# Side-chain replacements in a minibinder against a tetratricopeptide repeat protein

The starting design is a helical minibinder of 92 residues that lays three helices and a loop against its target, a tetratricopeptide repeat-containing protein from Sphingobacteriaceae. All structures and binding effects described here come from computation, not measurement.

Target sequence: MIIFEGSRVDKFKYCNMSNRIEELTVFLQESPKDPFLKYALTMEYRKMGDVVKTRAGFEELVRDHADYVGTYYHYAKFLEEQQEKEEALLIYQKGMEIAQQKRNRHAYGELLGAYNLALGVSEDDDWDD

Starting design: MEEKFSEAFEKLVDLIYENDDITEEELEELFYEIFEDVYEELEELGLNAEFFFSIFLDEVKNFPFGNDPEKILKDMMKLLETMIKVNEKKKQ

Here is the predicted structure of the unmutated complex.
């Protein structure tokens, strides 16, 4: 019998989105300078599709926590989804600078890959021929 | 609890590095198995374990993008400290 077919799955119940946002908001009030809490809350708003709060959250992260590397990949991807490719490219580049300063080769590589993919789409390299 | 969490996380990281081809489903199964005891301990302390592990699993799944394992551990440990502090205020 597979252990996850019953009691284990019930024990590891997933917290729904509205409860996660409520909890993150409470904890952010307790630790308002914690970049992770702001980041996590921003990512919840992104999952919800709240463009206004998502943009505000990423802007605050870049302004107040510029060295929080996790921001840049997700912010740039968000900007691409909003059809703001030129700004997305700038955010990818800033993220690569921060990752390089922190010697975070994995983050740098992921940011570079996403940056190049975004460039390729903008260069009109698709199959017109 | 912090010691137990750190030891469980180190085990998870070691297993991920030993298995380059781990699937998302395998990662989730491994995650729940490794952290079962910590989950129970959070519940015994009156903490919202469902919330904590929902956030934690999302970070583990995002791993290649920006945060290394050491940073994830630090962020989650700080979240846990904040949760404990808030929970203590609720009791009094």
């Amino acid at each position: 019998m597979i252990i996850f077919e019953g009691s284990r799955v019930d024990k590891f119940k997933y917290c729904n989105m509205s409860n996660r946002i409520e909890e993150l908001t409470v904890f952010l009030q307790e630790s308002p300078k914690d970049p992770f809490l702001k980041y996590a809350l921003t990512m919840e708003y992104r999952k919800m599709g709240d463009v206004v709060k998502t943009r505000a959250g990423f802007e605050e992260l870049v302004r107040d926590h510029a060295d929080y590397v996790g921001t840049y990949y997700h912010y740039a991807k968000f900007l691409e989804e909003q059809q703001e490719k030129e700004e997305a490219l700038l955010i990818y580049q800033k993220g690569m600078e921060i990752a390089q300063q922190k010697r975070n080769r994995h983050a740098y590589g992921e940011l570079l890959g996403a940056y190049n993919l975004a460039l390729g789409v903008s260069e009109d390299d698709d199959w017109d021929d | 609890m912090e010691e137990k969490f750190s030891e469980a996380f180190e085990k998870l990281v070691d297993l991920i590095y030993e298995n380059d081809d781990i699937t998302e489903e395998e990662l989730e199964e491994l995650f729940y198995e490794i952290f079962e005891d910590v989950y129970e301990e959070l519940e015994e302390l009156g903490l919202n374990a469902e919330f904590f592990f929902s956030i934690f699993l999302d970070e583990v799944k995002n791993f290649p993008f920006g945060n290394d394992p050491e940073k994830i551990l630090k962020d989650m440990m700080k979240l846990l400290e904040t949760m404990i502090k808030v929970n203590e205020k609720k009791k009094q």

Helix 2 of the binder covers the target's Arg8, Lys11 and Phe12. Helices 3 and 4 bring Phe51, Ile55, Leu79, Met83 and Val86 onto a hydrophobic patch formed by the target's Leu24, Phe27 and Phe36, and the loop between them reaches the target's Tyr73 and Glu110. Each variant is built on, and compared with, the best design so far, called the baseline.

## The hydrophobic patch and its borders

The first variant, M76F, alters a methionine in binder helix 4 that rests against the target's Phe36. Predicted affinity is essentially unchanged. The new ring meets the same phenylalanine, while binder Ile55 and Glu59 lose touch with it, so the larger side chain may only redistribute the packing. Met76 stays.

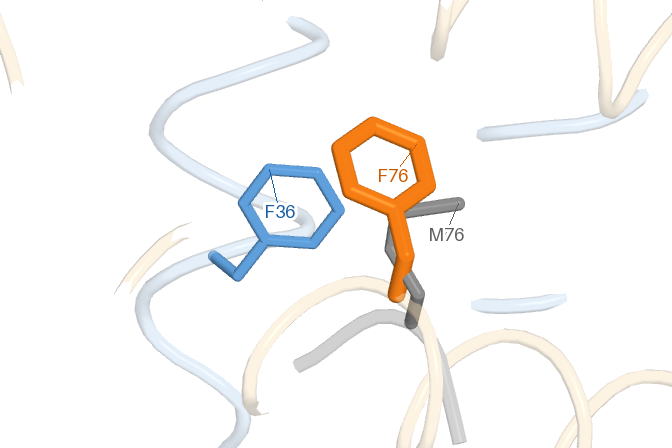
The M76F replacement beside target Phe36, with the old side chain in gray, the new one in orange and target residues in blue. Throughout, dashed lines are the polar contacts of just the one model drawn; the text counts only contacts that most of the models share.

Y39F/F65Y removes one hydroxyl group and adds another. Binder Tyr39 lies against the target's Lys11 and Phe12 and hydrogen-bonds to the Lys11 backbone, while binder Phe65 touches the target's Tyr73 and Glu110. The variant is predicted to bind about as well as the baseline and is set aside. Phe39 keeps the packing without the hydrogen bond. Tyr65 stays on Tyr73, leaves Glu110 and gains a backbone hydrogen bond with the target's His74. These differences may be minor, or they may cancel.

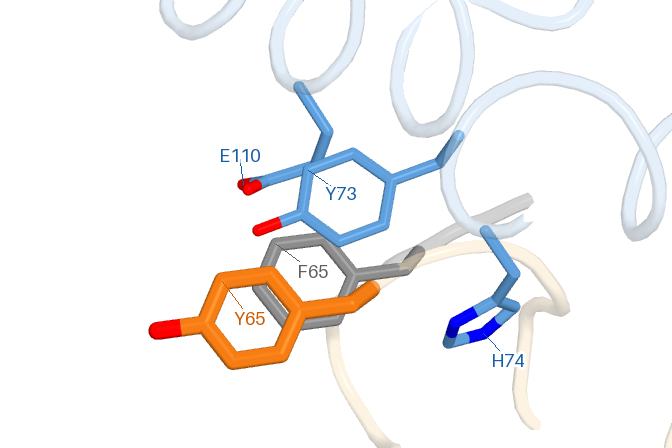
F65Y with target Tyr73, His74 and Glu110.

K61L replaces a lysine in binder helix 3 that has no stable contact with the target. There is no appreciable change in predicted binding, and the lysine is kept. Leucine does not engage the target either, so its nonpolar surface presumably adds nothing to the interface.

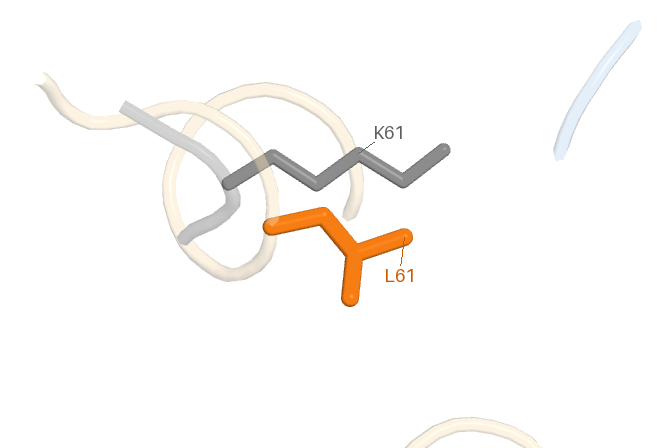
K61L, with no target residue near enough to be drawn.

E40D/N48Y changes two polar contacts: the salt bridge from binder Glu40 to the target's Lys11, and the hydrogen bond from binder Asn48 to the target's Glu23. Predicted affinity falls, and the variant is discarded. The shorter Asp40 makes no lasting contact, and Tyr48 lies against the target's Phe27 instead of bonding to Glu23. The added aromatic contact apparently fails to repay the lost polar ones, although this variant cannot apportion the cost.

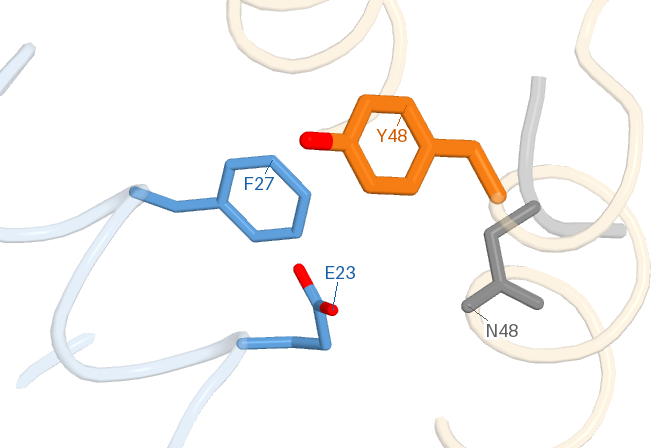
N48Y with target Glu23 and Phe27.

## The ends of helix 3 and the start of helix 4

In E50P/N62D, the replacements lie at opposite ends of binder helix 3. Glu50 leans on the target's Lys13, and Asn62 only grazes the target's Tyr39, Met43 and His74. This variant is predicted to bind better and becomes the baseline. Pro50 keeps the Lys13 contact, and Asp62 forms a hydrogen bond with His74. Proline suits the first turn of a helix, where it can stiffen the backbone, and a carboxylate is a good acceptor for a histidine NH. Either or both could account for the gain.

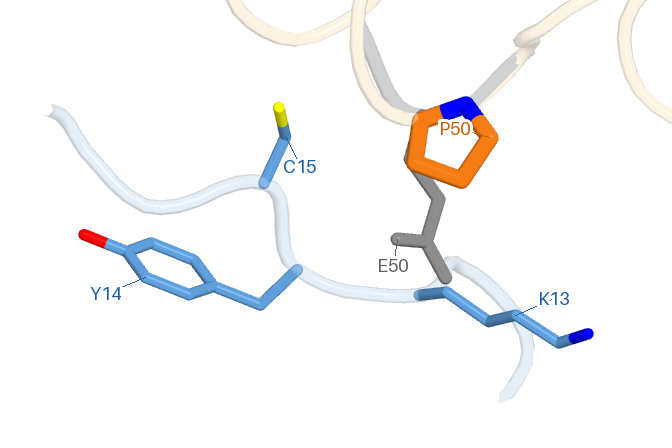
E50P with target Lys13, Tyr14 and Cys15.

K71Q acts on a lysine in binder helix 4 that lies against the target's Tyr68. Predicted affinity rises, so Gln71 joins Pro50 and Asp62 in the baseline. Glutamine touches the same tyrosine, and the contacts do not explain the improvement. One possibility is that a neutral amide is easier to shield from water beside the ring than a charged amine.

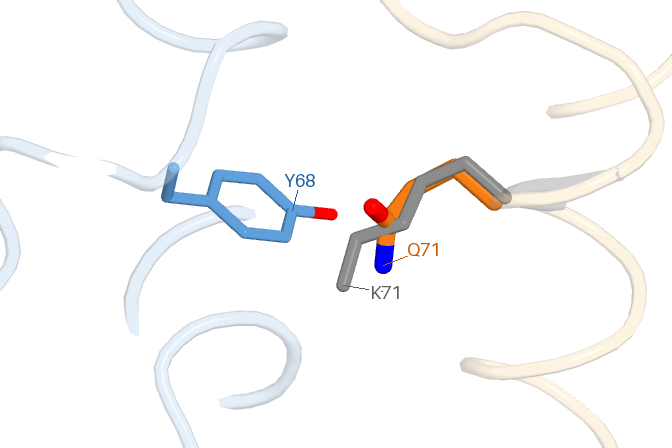
K71Q beside target Tyr68.

## Helix 2 and the loop after helix 3

Y39F/F65L is tested next. In the present baseline, binder Tyr39 touches the target's Phe12 and hydrogen-bonds to the backbone of Lys13, while binder Phe65 still meets the target's Tyr73 and Glu110. Predicted binding holds level, and neither replacement is adopted. Phe39 contacts Lys11 and Phe12, and Leu65 reaches both partners of the old ring, which suggests that an aliphatic side chain can do the same job.

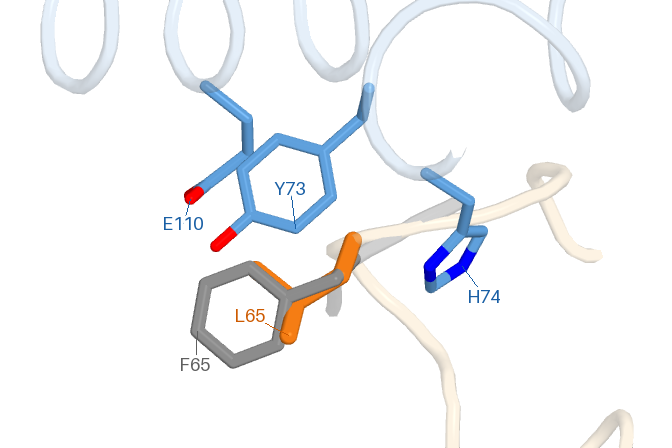
F65L with target Tyr73, His74 and Glu110.

Y32T/E40D shortens two side chains of binder helix 2. Tyr32 covers the target's Arg8, Val9 and Phe12, whereas Glu40 has no persistent partner in this baseline. The variant is predicted to bind no better and no worse, so the baseline stands. Thr32 retains the tyrosine's neighbours, and Asp40 forms a salt bridge with the target's Lys11. Aspartate can therefore be accommodated here, which casts suspicion on N48Y for the earlier decline, though the backgrounds differ.

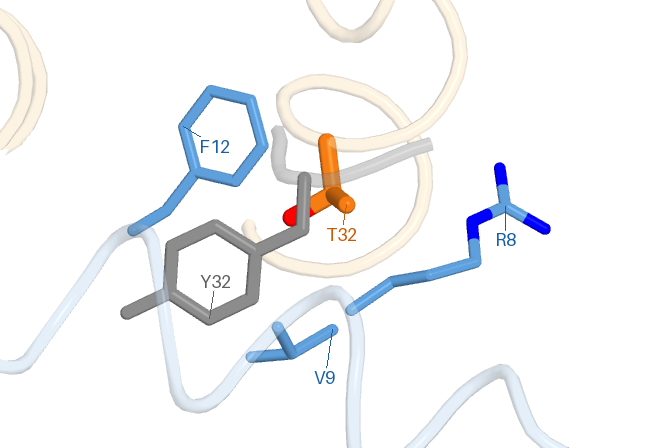
Y32T with target Arg8, Val9 and Phe12.

Y39F/F63M again removes the hydroxyl of binder Tyr39, which sits by the target's Phe12 and Lys13, and also replaces binder Phe63, which rests on the target's His106. The predicted affinity is comparable to the baseline's, and the pair is dropped. Phe39 once more touches Lys11 and Phe12. Met63 makes a backbone hydrogen bond with His106, while binder Pro64 loses its own bond to that residue and its contact with the target's Glu110. The loop appears to trade one attachment for another.

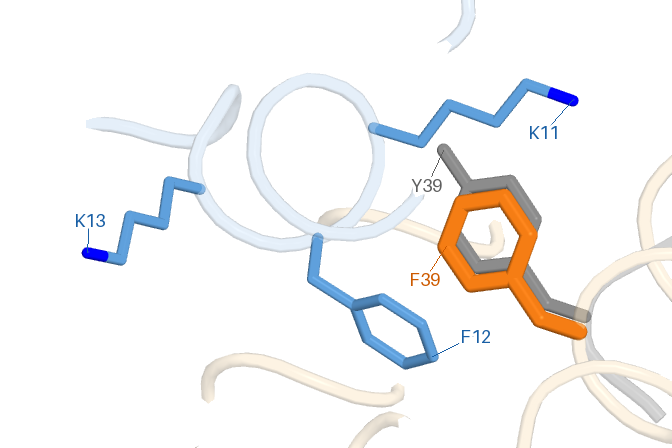
Y39F with target Lys11, Phe12 and Lys13.

P64K/F65Y alters adjacent residues of the binder loop. Pro64 hydrogen-bonds through its backbone to the target's His106 and touches Glu110, and Phe65 lies on the target's Tyr73 and Glu110. Again predicted binding scarcely moves, and the baseline is retained. Lys64 preserves the backbone bond but loses Glu110, while Tyr65 keeps both of the phenylalanine's partners. No salt bridge to Glu110 appears despite the complementary charge.

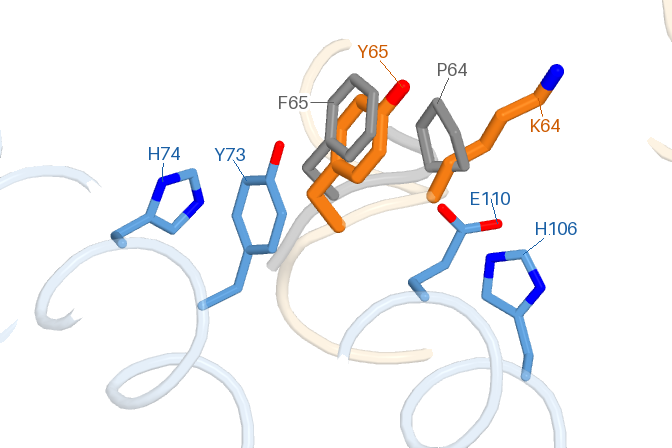
P64K/F65Y with target Tyr73, His74, His106 and Glu110.

F65L on its own removes the binder ring that contacts the target's Tyr73 and Glu110. The variant is predicted to bind much like the baseline and is not carried forward. Leucine keeps only Tyr73. Since phenylalanine, tyrosine and leucine all reach that residue, a sizeable nonpolar surface may be sufficient here.

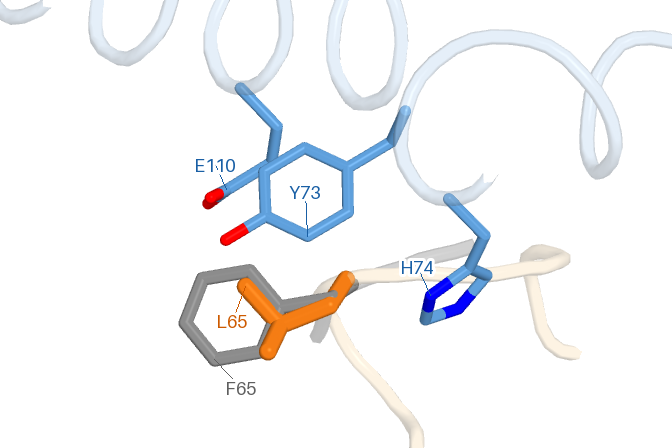
F65L with target Tyr73, His74 and Glu110.

P64K alone replaces the binder proline that meets the target's His106 and Glu110. Predicted affinity stays about the same, and proline remains. As in the paired variant, the backbone bond to His106 survives and the Glu110 contact does not. A main-chain bond needs no particular side chain, which may explain the tolerance.

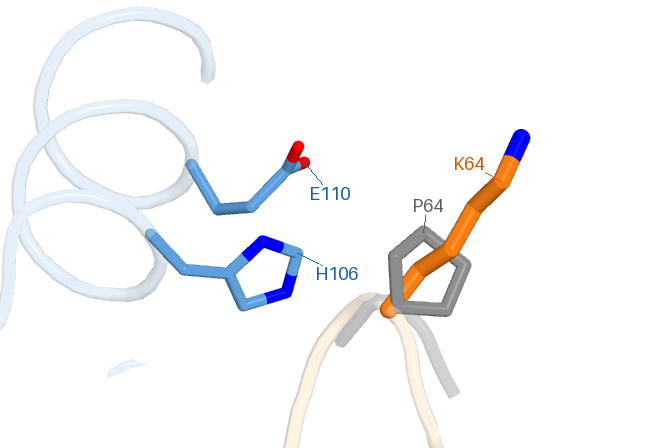
P64K with target His106 and Glu110.

## The periphery and the surface around target Phe12

M77E places a charge in binder helix 4, where methionine has no regular contact with the target. It leaves predicted binding effectively unaltered and is not kept. Glutamate finds no partner either, consistent with a position outside the interface.

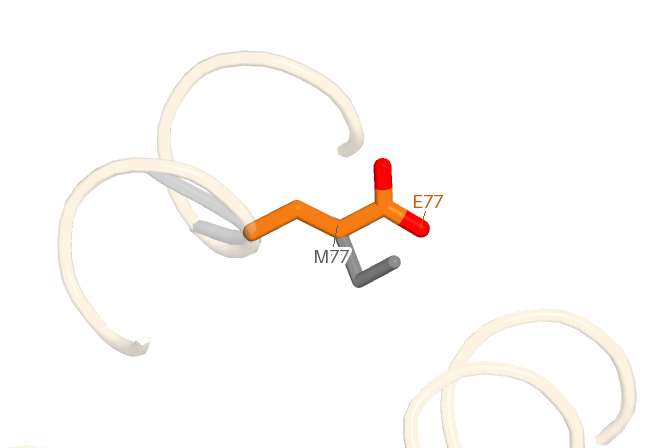
M77E, with no target residue within drawing range.

Y32T by itself removes the binder ring that spans the target's Arg8, Val9 and Phe12. The prediction is for similar affinity, and Tyr32 stays. Threonine touches the same residues, while binder Glu28 gains a salt bridge to the target's Lys13 and binder Ser54 a main-chain hydrogen bond with Phe12. The large ring seems dispensable, perhaps because nearby contacts compensate.

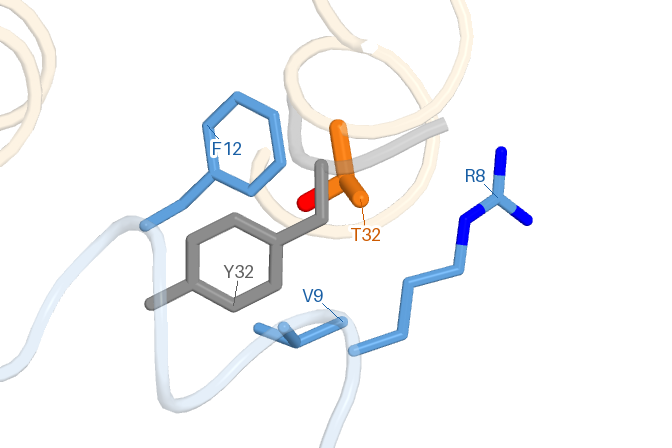
Y32T with target Arg8, Val9 and Phe12.

E28A trims a glutamate of binder helix 2 that has no consistent target contact in the baseline. Predicted affinity neither rises nor falls noticeably, and the replacement is not adopted. Alanine is equally unengaged. The salt bridge from binder Glu36 to the target's Arg8 also disappears, suggesting that this ion pair is not essential.

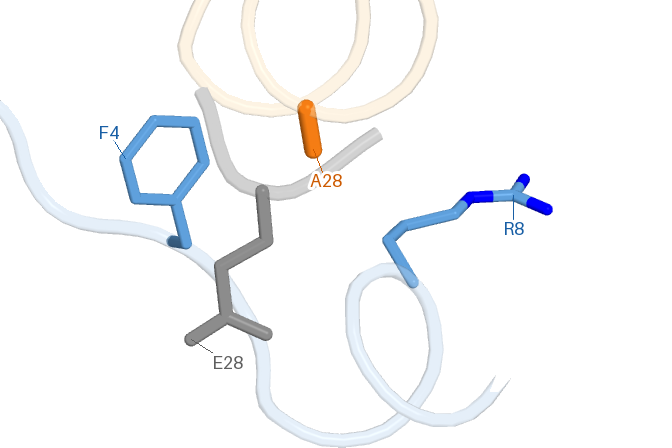
E28A with target Phe4 and Arg8.

Y39P/S54F changes binder Tyr39, which touches the target's Phe12 and bonds to the Lys13 backbone, together with binder Ser54, which just brushes the target's Cys15 and Arg20. This variant is predicted to bind worse and is rejected. Pro39 keeps only Phe12, and Phe54 settles against Arg20 as binder Ile55 loses that contact. The missing hydrogen bond is an unlikely sole cause, since the Y39F variants lack it too. Proline may distort helix 2, or phenylalanine may crowd the interface, but the two are not tested apart.

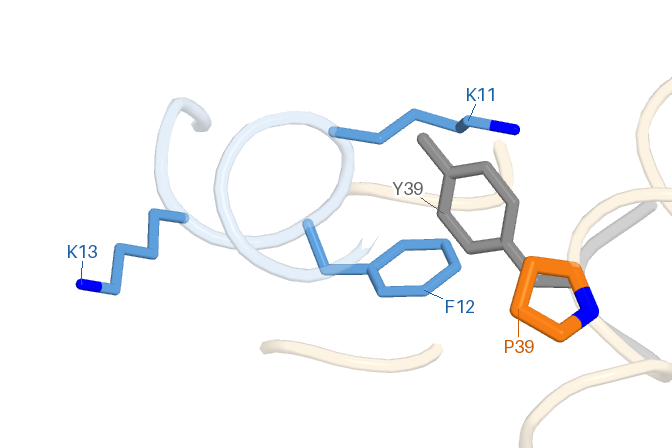
Y39P with target Lys11, Phe12 and Lys13.

## What the predictions favor

The best design carries E50P/N62D/K71Q. It is predicted to bind better than the starting design, and its interface is modelled with confidence.

Final design: MEEKFSEAFEKLVDLIYENDDITEEELEELFYEIFEDVYEELEELGLNAPFFFSIFLDEVKDFPFGNDPEQILKDMMKLLETMIKVNEKKKQ

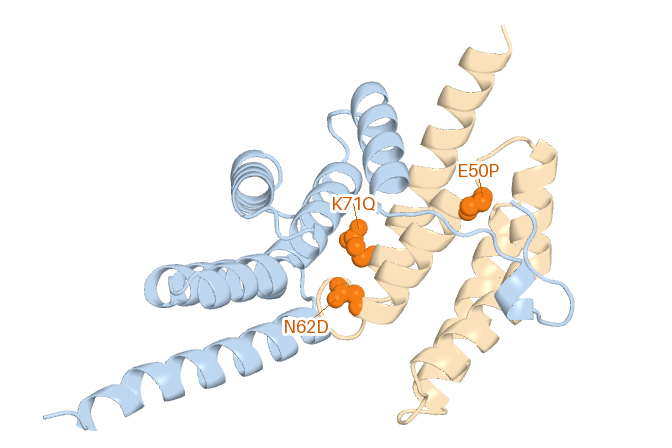
The final complex, with the target in pale blue, the binder in pale orange and the side chains that differ from the start as orange spheres.

The modelled interface centres on the target's Phe27 and Phe36, covered by the binder's nonpolar Phe51, Ile55, Met76, Met83 and Val86, with Thr82 and Asp75 alongside. Around this core, binder Asn48 hydrogen-bonds to the target's Glu23, and binder Asp58 and Lys89 pair with the target's Lys47 and Glu30. Of these binder positions only 48 and 76 are varied, so the roles of the rest are inferred from structure alone.

The predictions favor neutral glutamine over lysine at binder position 71, beside the target's Tyr68. They also favor proline at 50 combined with aspartate at 62, facing the target's Lys13 and His74 respectively. Elsewhere they are permissive. Binder position 39 accepts either tyrosine or phenylalanine against the target's Phe12, position 32 takes tyrosine or threonine, and position 65 takes an aromatic residue or leucine against the target's Tyr73.

The replacements at binder positions 28, 61 and 77, which lack firm target contacts, bring no predicted gain, and neither does extra bulk at 76. The combinations to avoid are E40D/N48Y, which gives up polar contacts for an aromatic one, and Y39P/S54F, which puts proline inside a helix and a large ring in place of a small serine.